Interviewer: The target is flagellin biosynthesis protein FlgD: MKKYIKYTVLVLVLGLFANQAIAQTSKYKCMLQMSNYVGEGAYIVVSLINPKGQYEKTLYVMGDDKKWYKDIKEWYKFYNKKKKVDAKTGASVAGGDRSVTVLEIDDSKLNAGYKIRFESAVENQKYHVTDVEIPLTTEGLAEKAEGKGYIRFVKLSKM

The starting nanobody, numbered sequentially like the target, is: EVQLVESGGGLVQPGRSLTLSCAASGFTFSSSVMGWYRQAPGKQRELVAAIRDTTTYYADSVKGRFTISRDNAKNSIYLQMNSLRPEDTALYYCARINDRPSGGSYTYWGQGTQVTVSS

Computed backbone of the complex, before any changes:
């Protein structure tokens, strides 16, 4: 009887630790430097991409006016299914701007095949579906990521 | 009131040049981002060239052929169009570009000037 009580307590304690581990998130400072492009303000969407290459979650939207969300074409297909942005939104960004935002990322996604994608669009100019894409790995987060479109670079730093 | 008045459009042969002008009023010109857009029949409006202070943008289709400039004393921008091609045929618009589209501020457009390049 006392031996079985010891096993029961151990199983309950392990279950509690597992639940706590699943619930944890970390905050990342996201420093984004825009290139010196000239034109209308850019809308940028920061998304969590699962190991299958699919959109899983919106982490941040730089752009408050929903009428322009359709210009972020691939992300908009994901957004339009849910009809909600469950992430913080902020002002759009212009050429030459530096933006500092905070991303909340589930600890379980680190080193698990996920990526962070930055999409960018400027009205009447090109759309960049992968302006920046950062592997969500210890190595990928260690370095500045250079952009291919309107973003010059992104640096993520754990807070 | 924002006013943008384009001039200099016309009919030209391929390979020739035109200069478009835009006179602006009703806003602080020297601190504004200004640009030229064009729209061909049945196509979406596209940004051709833009200027902020001395920094410029050109669409890939016009790089090396078109030059945007500004004269803050005359509240004007210009588009020098060299080596014109039939695909440059469009209605060309002067614009004050809203580089920070928050809080109800918008890009303002002129009425446009027609450029026709006839082969």

All structures here, and every gain or loss, are computed rather than measured.

What does A50V do in the binder's CDR2?

Designer: The mutant scores below the starting design, which stays the parent. Ala50 rests against the target's Val38, and with valine there is no reliable model of the complex. The space may be too tight for a branched side chain.

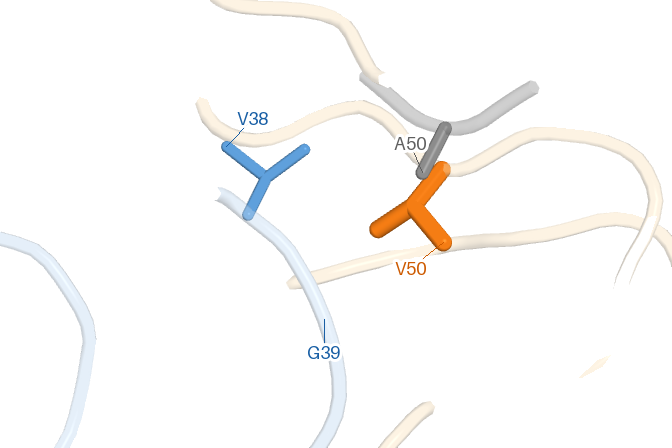
A50V beside target Val38 and Gly39, with the old side chain gray, the new one orange and target residues blue. Throughout, dashed lines are the polar contacts of just the one model drawn; the description keeps to bonds found in a majority of the models.

Interviewer: What about R100M, in CDR3?

Designer: It scores below the parent. The binder's Arg100 lies against target Ala94 and forms a salt bridge with target Asp97. Methionine is long but cannot make that bridge, a possible reason for the drop, though the mutant's placement is uncertain.

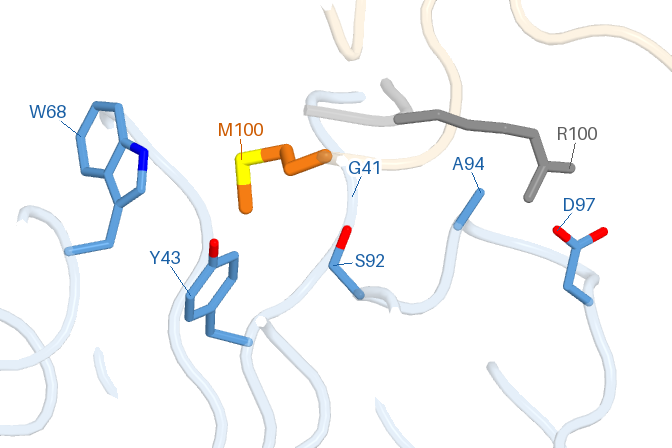
R100M with target Ser92, Ala94 and Asp97.

Interviewer: And V33Y in CDR1?

Designer: That also comes in below the parent. The binder's Val33 only grazes target Val38, and the tyrosine version has no dependable docking. Perhaps the ring needs more room than this spot offers.

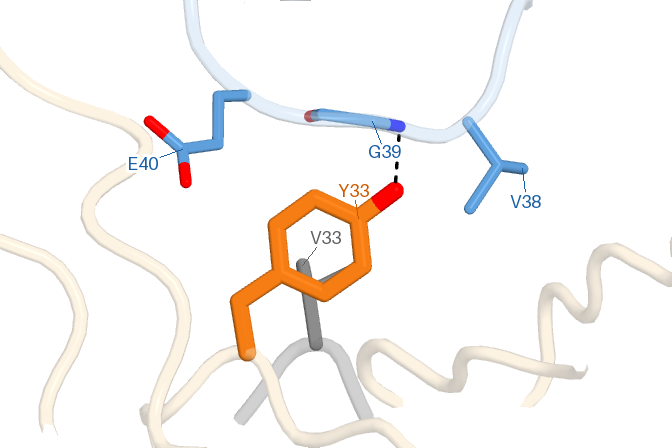
V33Y near target Val38, Gly39 and Glu40.

Interviewer: How does G103R fare in CDR3?

Designer: It scores above the parent and is carried forward. Gly103 has no consistent contact, while arginine brushes target Asp64 and Asp65, where a positive charge plausibly helps. The binder also gains backbone hydrogen bonds, from Asn98 to target Gly41 and from Pro101 to target Ser92, although its Arg100 stops packing against Ala94. The benefit may partly reflect how the whole loop settles.

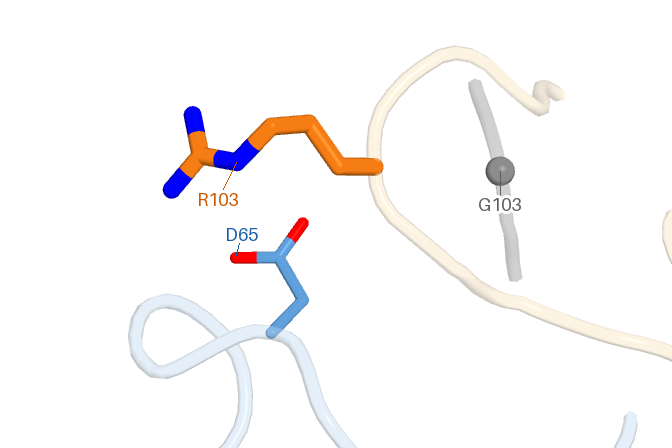
G103R near target Asp65, with the old binder superimposed on the new pose.

Interviewer: What happens with Y57K in CDR2?

Designer: This mutant falls far below the parent. The binder's Tyr57 lies against target Val38 and Gln125, and no convincing complex emerges with lysine. A flexible, charged chain is probably a poor replacement for a broad ring covering a valine.

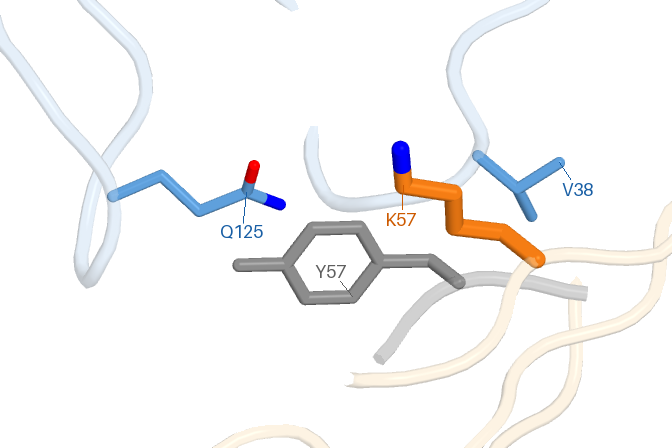
Y57K with target Val38 and Gln125.

Interviewer: And the CDR3 substitution D99W?

Designer: It scores far below the parent. The binder's Asp99 makes only light contact with target Gly39, Glu40, Gly41 and Ala94. The tryptophan mutant cannot be placed reliably, and so large a ring may crowd the loop away from that surface.

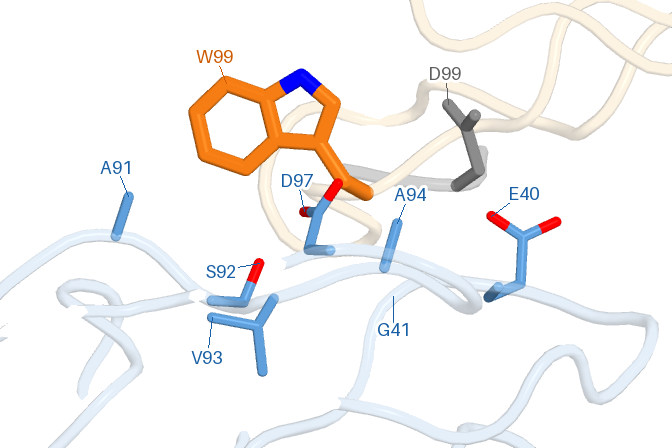
D99W among target Glu40, Gly41, Ser92 and Ala94.

Interviewer: Where does I97H, in the same loop, land?

Designer: Far below the parent. The binder's Ile97 presses against target Gly39 and Glu40. Histidine is flatter and more polar and may not reproduce that fit, but there is no trustworthy structure to check.

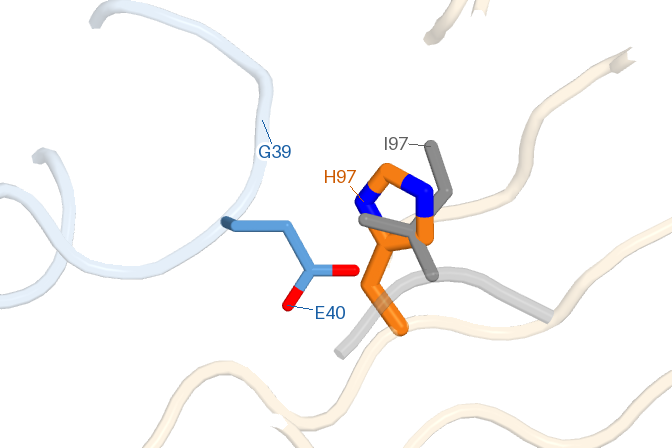
I97H beside target Gly39 and Glu40.

Interviewer: What does D99T do?

Designer: It scores above the parent and takes its place. Threonine skims the same target residues as aspartate did. Elsewhere, binder Arg103 gains a backbone hydrogen bond to target Asp65, while binder Ala50 loses its packing against Val38. The local contacts don't explain the gain, but staying small while shedding a negative charge near target Glu40 could help.

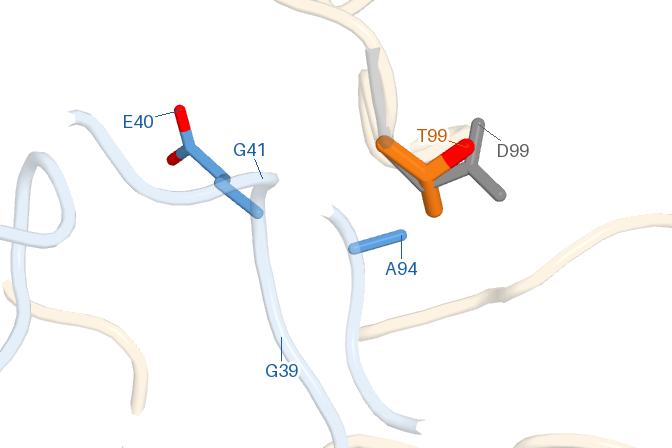
D99T with target Gly39, Glu40, Gly41 and Ala94.

Interviewer: How about S102F, further along CDR3?

Designer: The result is below the parent. Ser102 lightly meets target Tyr43, Asp64, Asp65 and Trp68, whereas phenylalanine finds no lasting contact. The backbone bond to target Gly41 moves from binder Asn98 to Thr99, Pro101 loses its packing against target Ser92, and Arg103 loses its bond to target Asp65. The ring seems to disturb the loop without adding anything of its own.

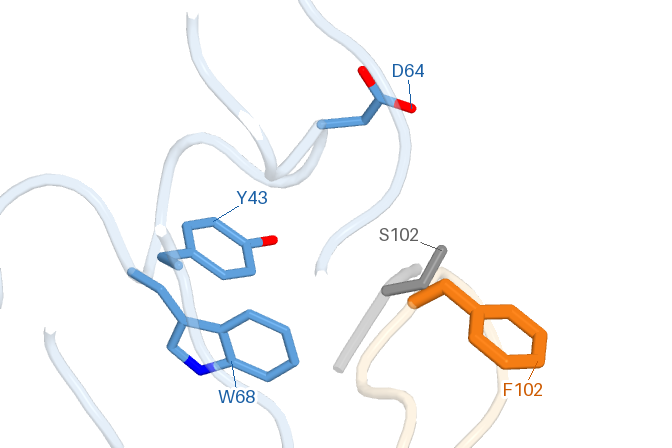
S102F near target Tyr43, Asp64 and Trp68.

Interviewer: And N98Y, also in CDR3?

Designer: It scores below the parent. Asn98 forms a hydrogen bond with target Gly41, backbone to backbone, while tyrosine merely brushes Glu40 and Gly41. Binder Ile97 also stops packing against target Gly39, and Pro101 loses both its packing against Gly41 and a backbone bond to target Tyr43. A side chain can apparently matter even when the backbone makes the contact.

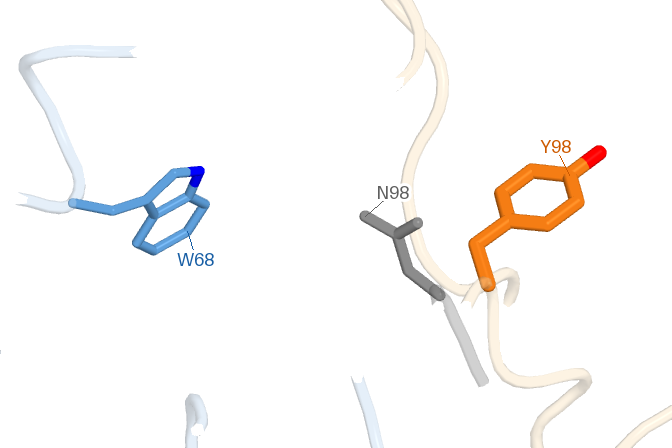
N98Y shown with target Trp68.

Interviewer: What about N98L?

Designer: That one ranks far below the parent. Asparagine's bond to target Gly41 gives way to a complex too uncertain to interpret. Asparagine readily adopts turn conformations that are less favorable for leucine or tyrosine, so loop shape could explain both results.

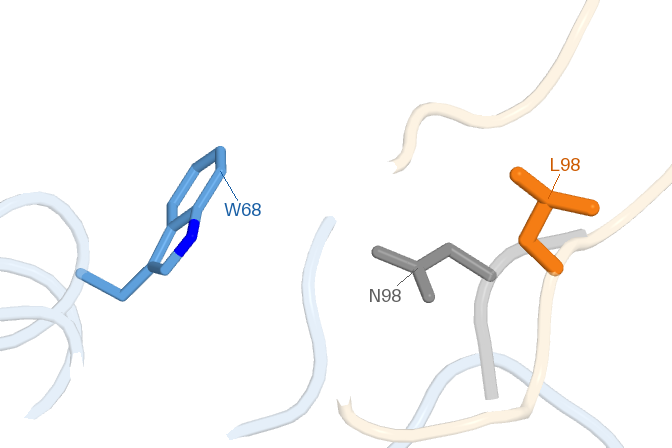
N98L shown with target Trp68.

Interviewer: Back in CDR2, how does R52V do?

Designer: It scores far below the parent. The binder's Arg52 hydrogen-bonds to the backbone of target Asn36 and Tyr37 and leans on Val38. Valine's side chain has neither the reach nor the hydrogen-bond donors, which may be why the mutant has no well-defined docking.

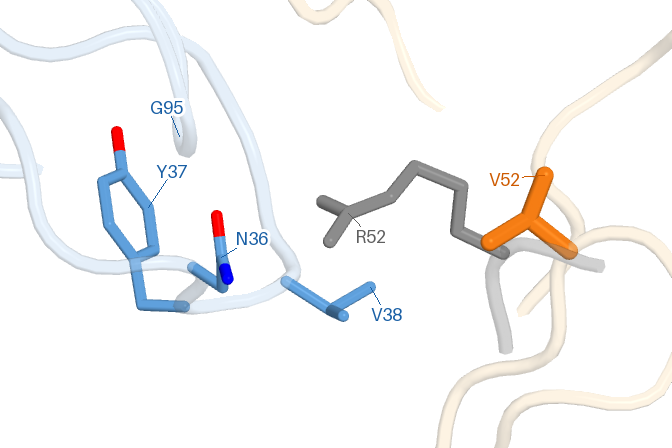
R52V with target Asn36, Tyr37 and Val38.

Interviewer: What comes of T107E in CDR3?

Designer: A score below the parent's. Thr107 just reaches target Glu40, so glutamate puts two negative charges close together, and they probably repel. Binder Ile97 loses its packing against target Gly39. In the framework, Leu47 trades its backbone bond with target Asn124 for packing and no longer rests on Gln125.

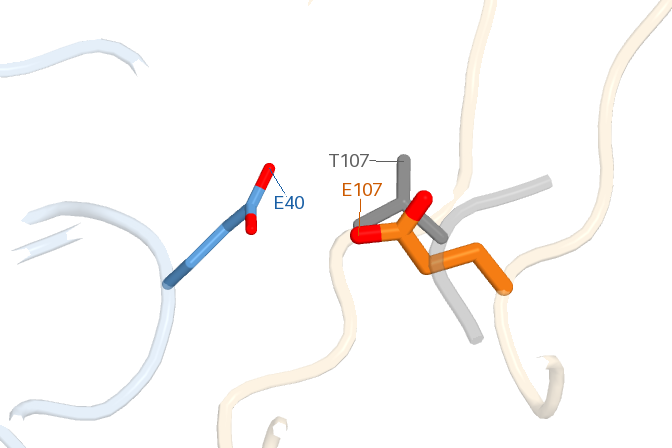
T107E beside target Glu40.

Interviewer: And P101G, in the middle of CDR3?

Designer: The mutant scores below the parent. Pro101 nestles against target Gly41, Tyr43, Trp68 and Ser92, with backbone hydrogen bonds to Tyr43 and Ser92. Glycine keeps only the Ser92 bond, and framework contacts with target Asn124 shift as well. Removing the ring probably leaves that surface uncovered and loosens the loop.

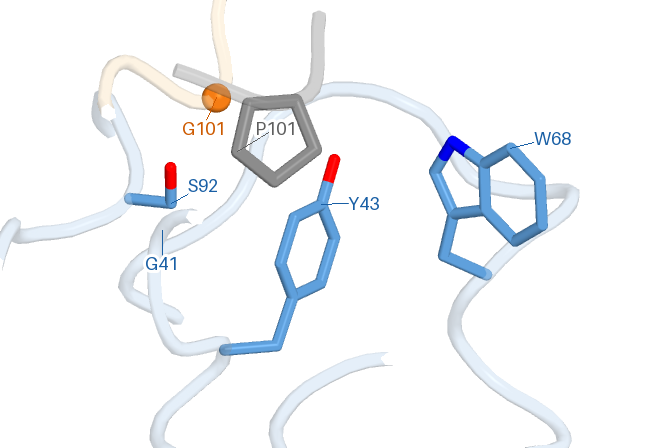
P101G among target Gly41, Tyr43, Trp68 and Ser92.

Interviewer: And P101R?

Designer: It scores above the parent and is kept. Arginine retains the packing against target Gly41, Tyr43 and Trp68 and the backbone bond to Tyr43. It also reaches target Glu40 and Glu123, packing against both and forming salt bridges, while binder Arg100 takes over the backbone bond to Ser92. A long chain beside aromatic rings, ending in a positive charge between acids, seems to outweigh the framework contacts lost at target Asn124 and Gln125.

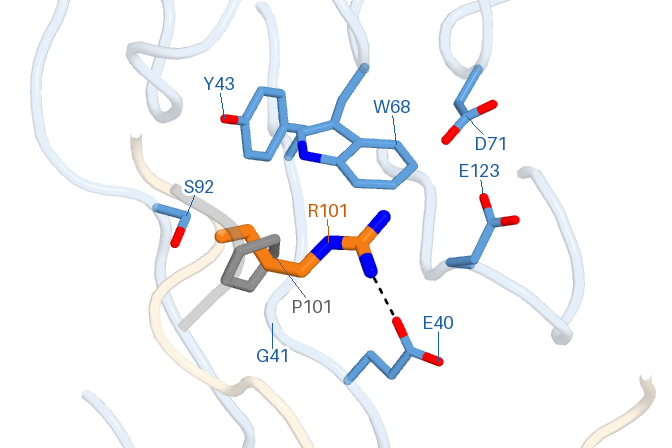
P101R with target Glu40, Tyr43, Trp68 and Glu123.

Interviewer: How does I51F fare in CDR2?

Designer: It lands below the parent. Either residue makes only glancing contact with target Val38, so the effect looks indirect. The binder's Tyr37, Arg45 and Leu47 gain contacts with target Asn124, but Tyr57 stops packing against target Gln125 and Arg101 loses its salt bridge to Glu40. Those losses may matter more than the gains.

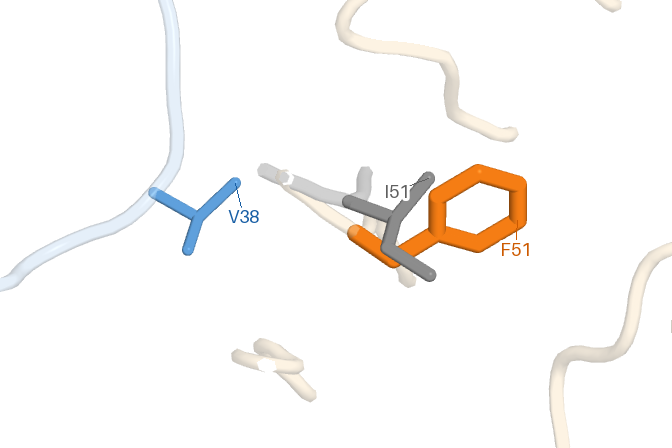
I51F near target Val38.

Interviewer: What does I97W do in CDR3?

Designer: It scores far below the parent. The binder's Ile97 sits against target Glu40, and tryptophan yields no credible arrangement. Together with the histidine result, this suggests that a compact aliphatic side chain fits here better than a ring.

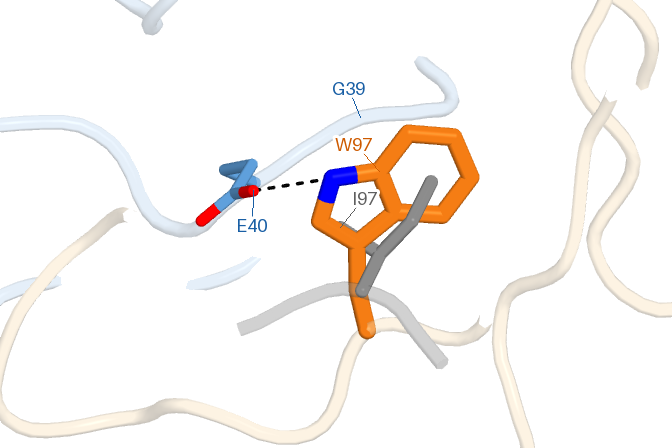
I97W beside target Gly39 and Glu40.

Interviewer: Which design is best overall?

Designer: The one carrying G103R, D99T and P101R. It scores far above the start, and its predicted interface is moderately confident.

Its sequence is: EVQLVESGGGLVQPGRSLTLSCAASGFTFSSSVMGWYRQAPGKQRELVAAIRDTTTYYADSVKGRFTISRDNAKNSIYLQMNSLRPEDTALYYCARINTRRSRGSYTYWGQGTQVTVSS

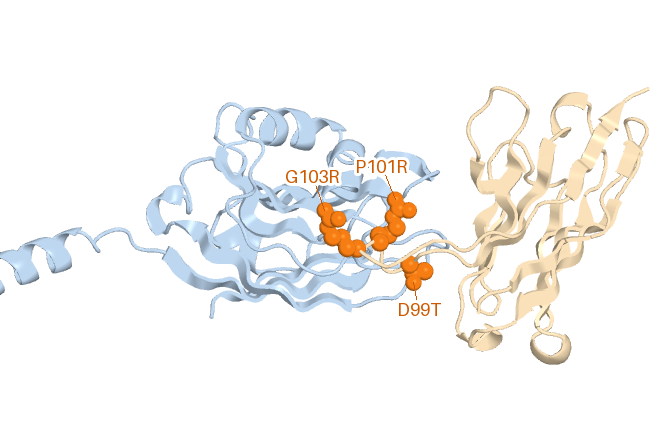
The whole final complex, with the target pale blue, the binder pale orange and side chains that differ from the start as orange spheres.

Interviewer: So what does this target want from a binder?

Designer: The predictions favor a hold on the target loop from Asn36 to Gly41. In CDR2, that means a long hydrogen-bond donor at 52 and an aromatic ring at 57, which join Thr55 around target Val38. The binder's framework Tyr37 hydrogen-bonds to target Glu40, and its Leu47 rests on Asn124.

In CDR3, they favor aliphatic Ile97, Asn98 with its backbone bond to target Gly41, a small neutral residue at 99 and serine over a bulky ring at 102. Arginine is preferred at 101, facing target Glu40 and Glu123 alongside Tyr43 and Trp68, and at 103, against target Asp65. It also outranks methionine at 100.

They disfavor extra bulk at binder positions 33, 50 and 51, rings at 97 through 99, leucine at 98, glycine at 101, and a negative charge next to target Glu40.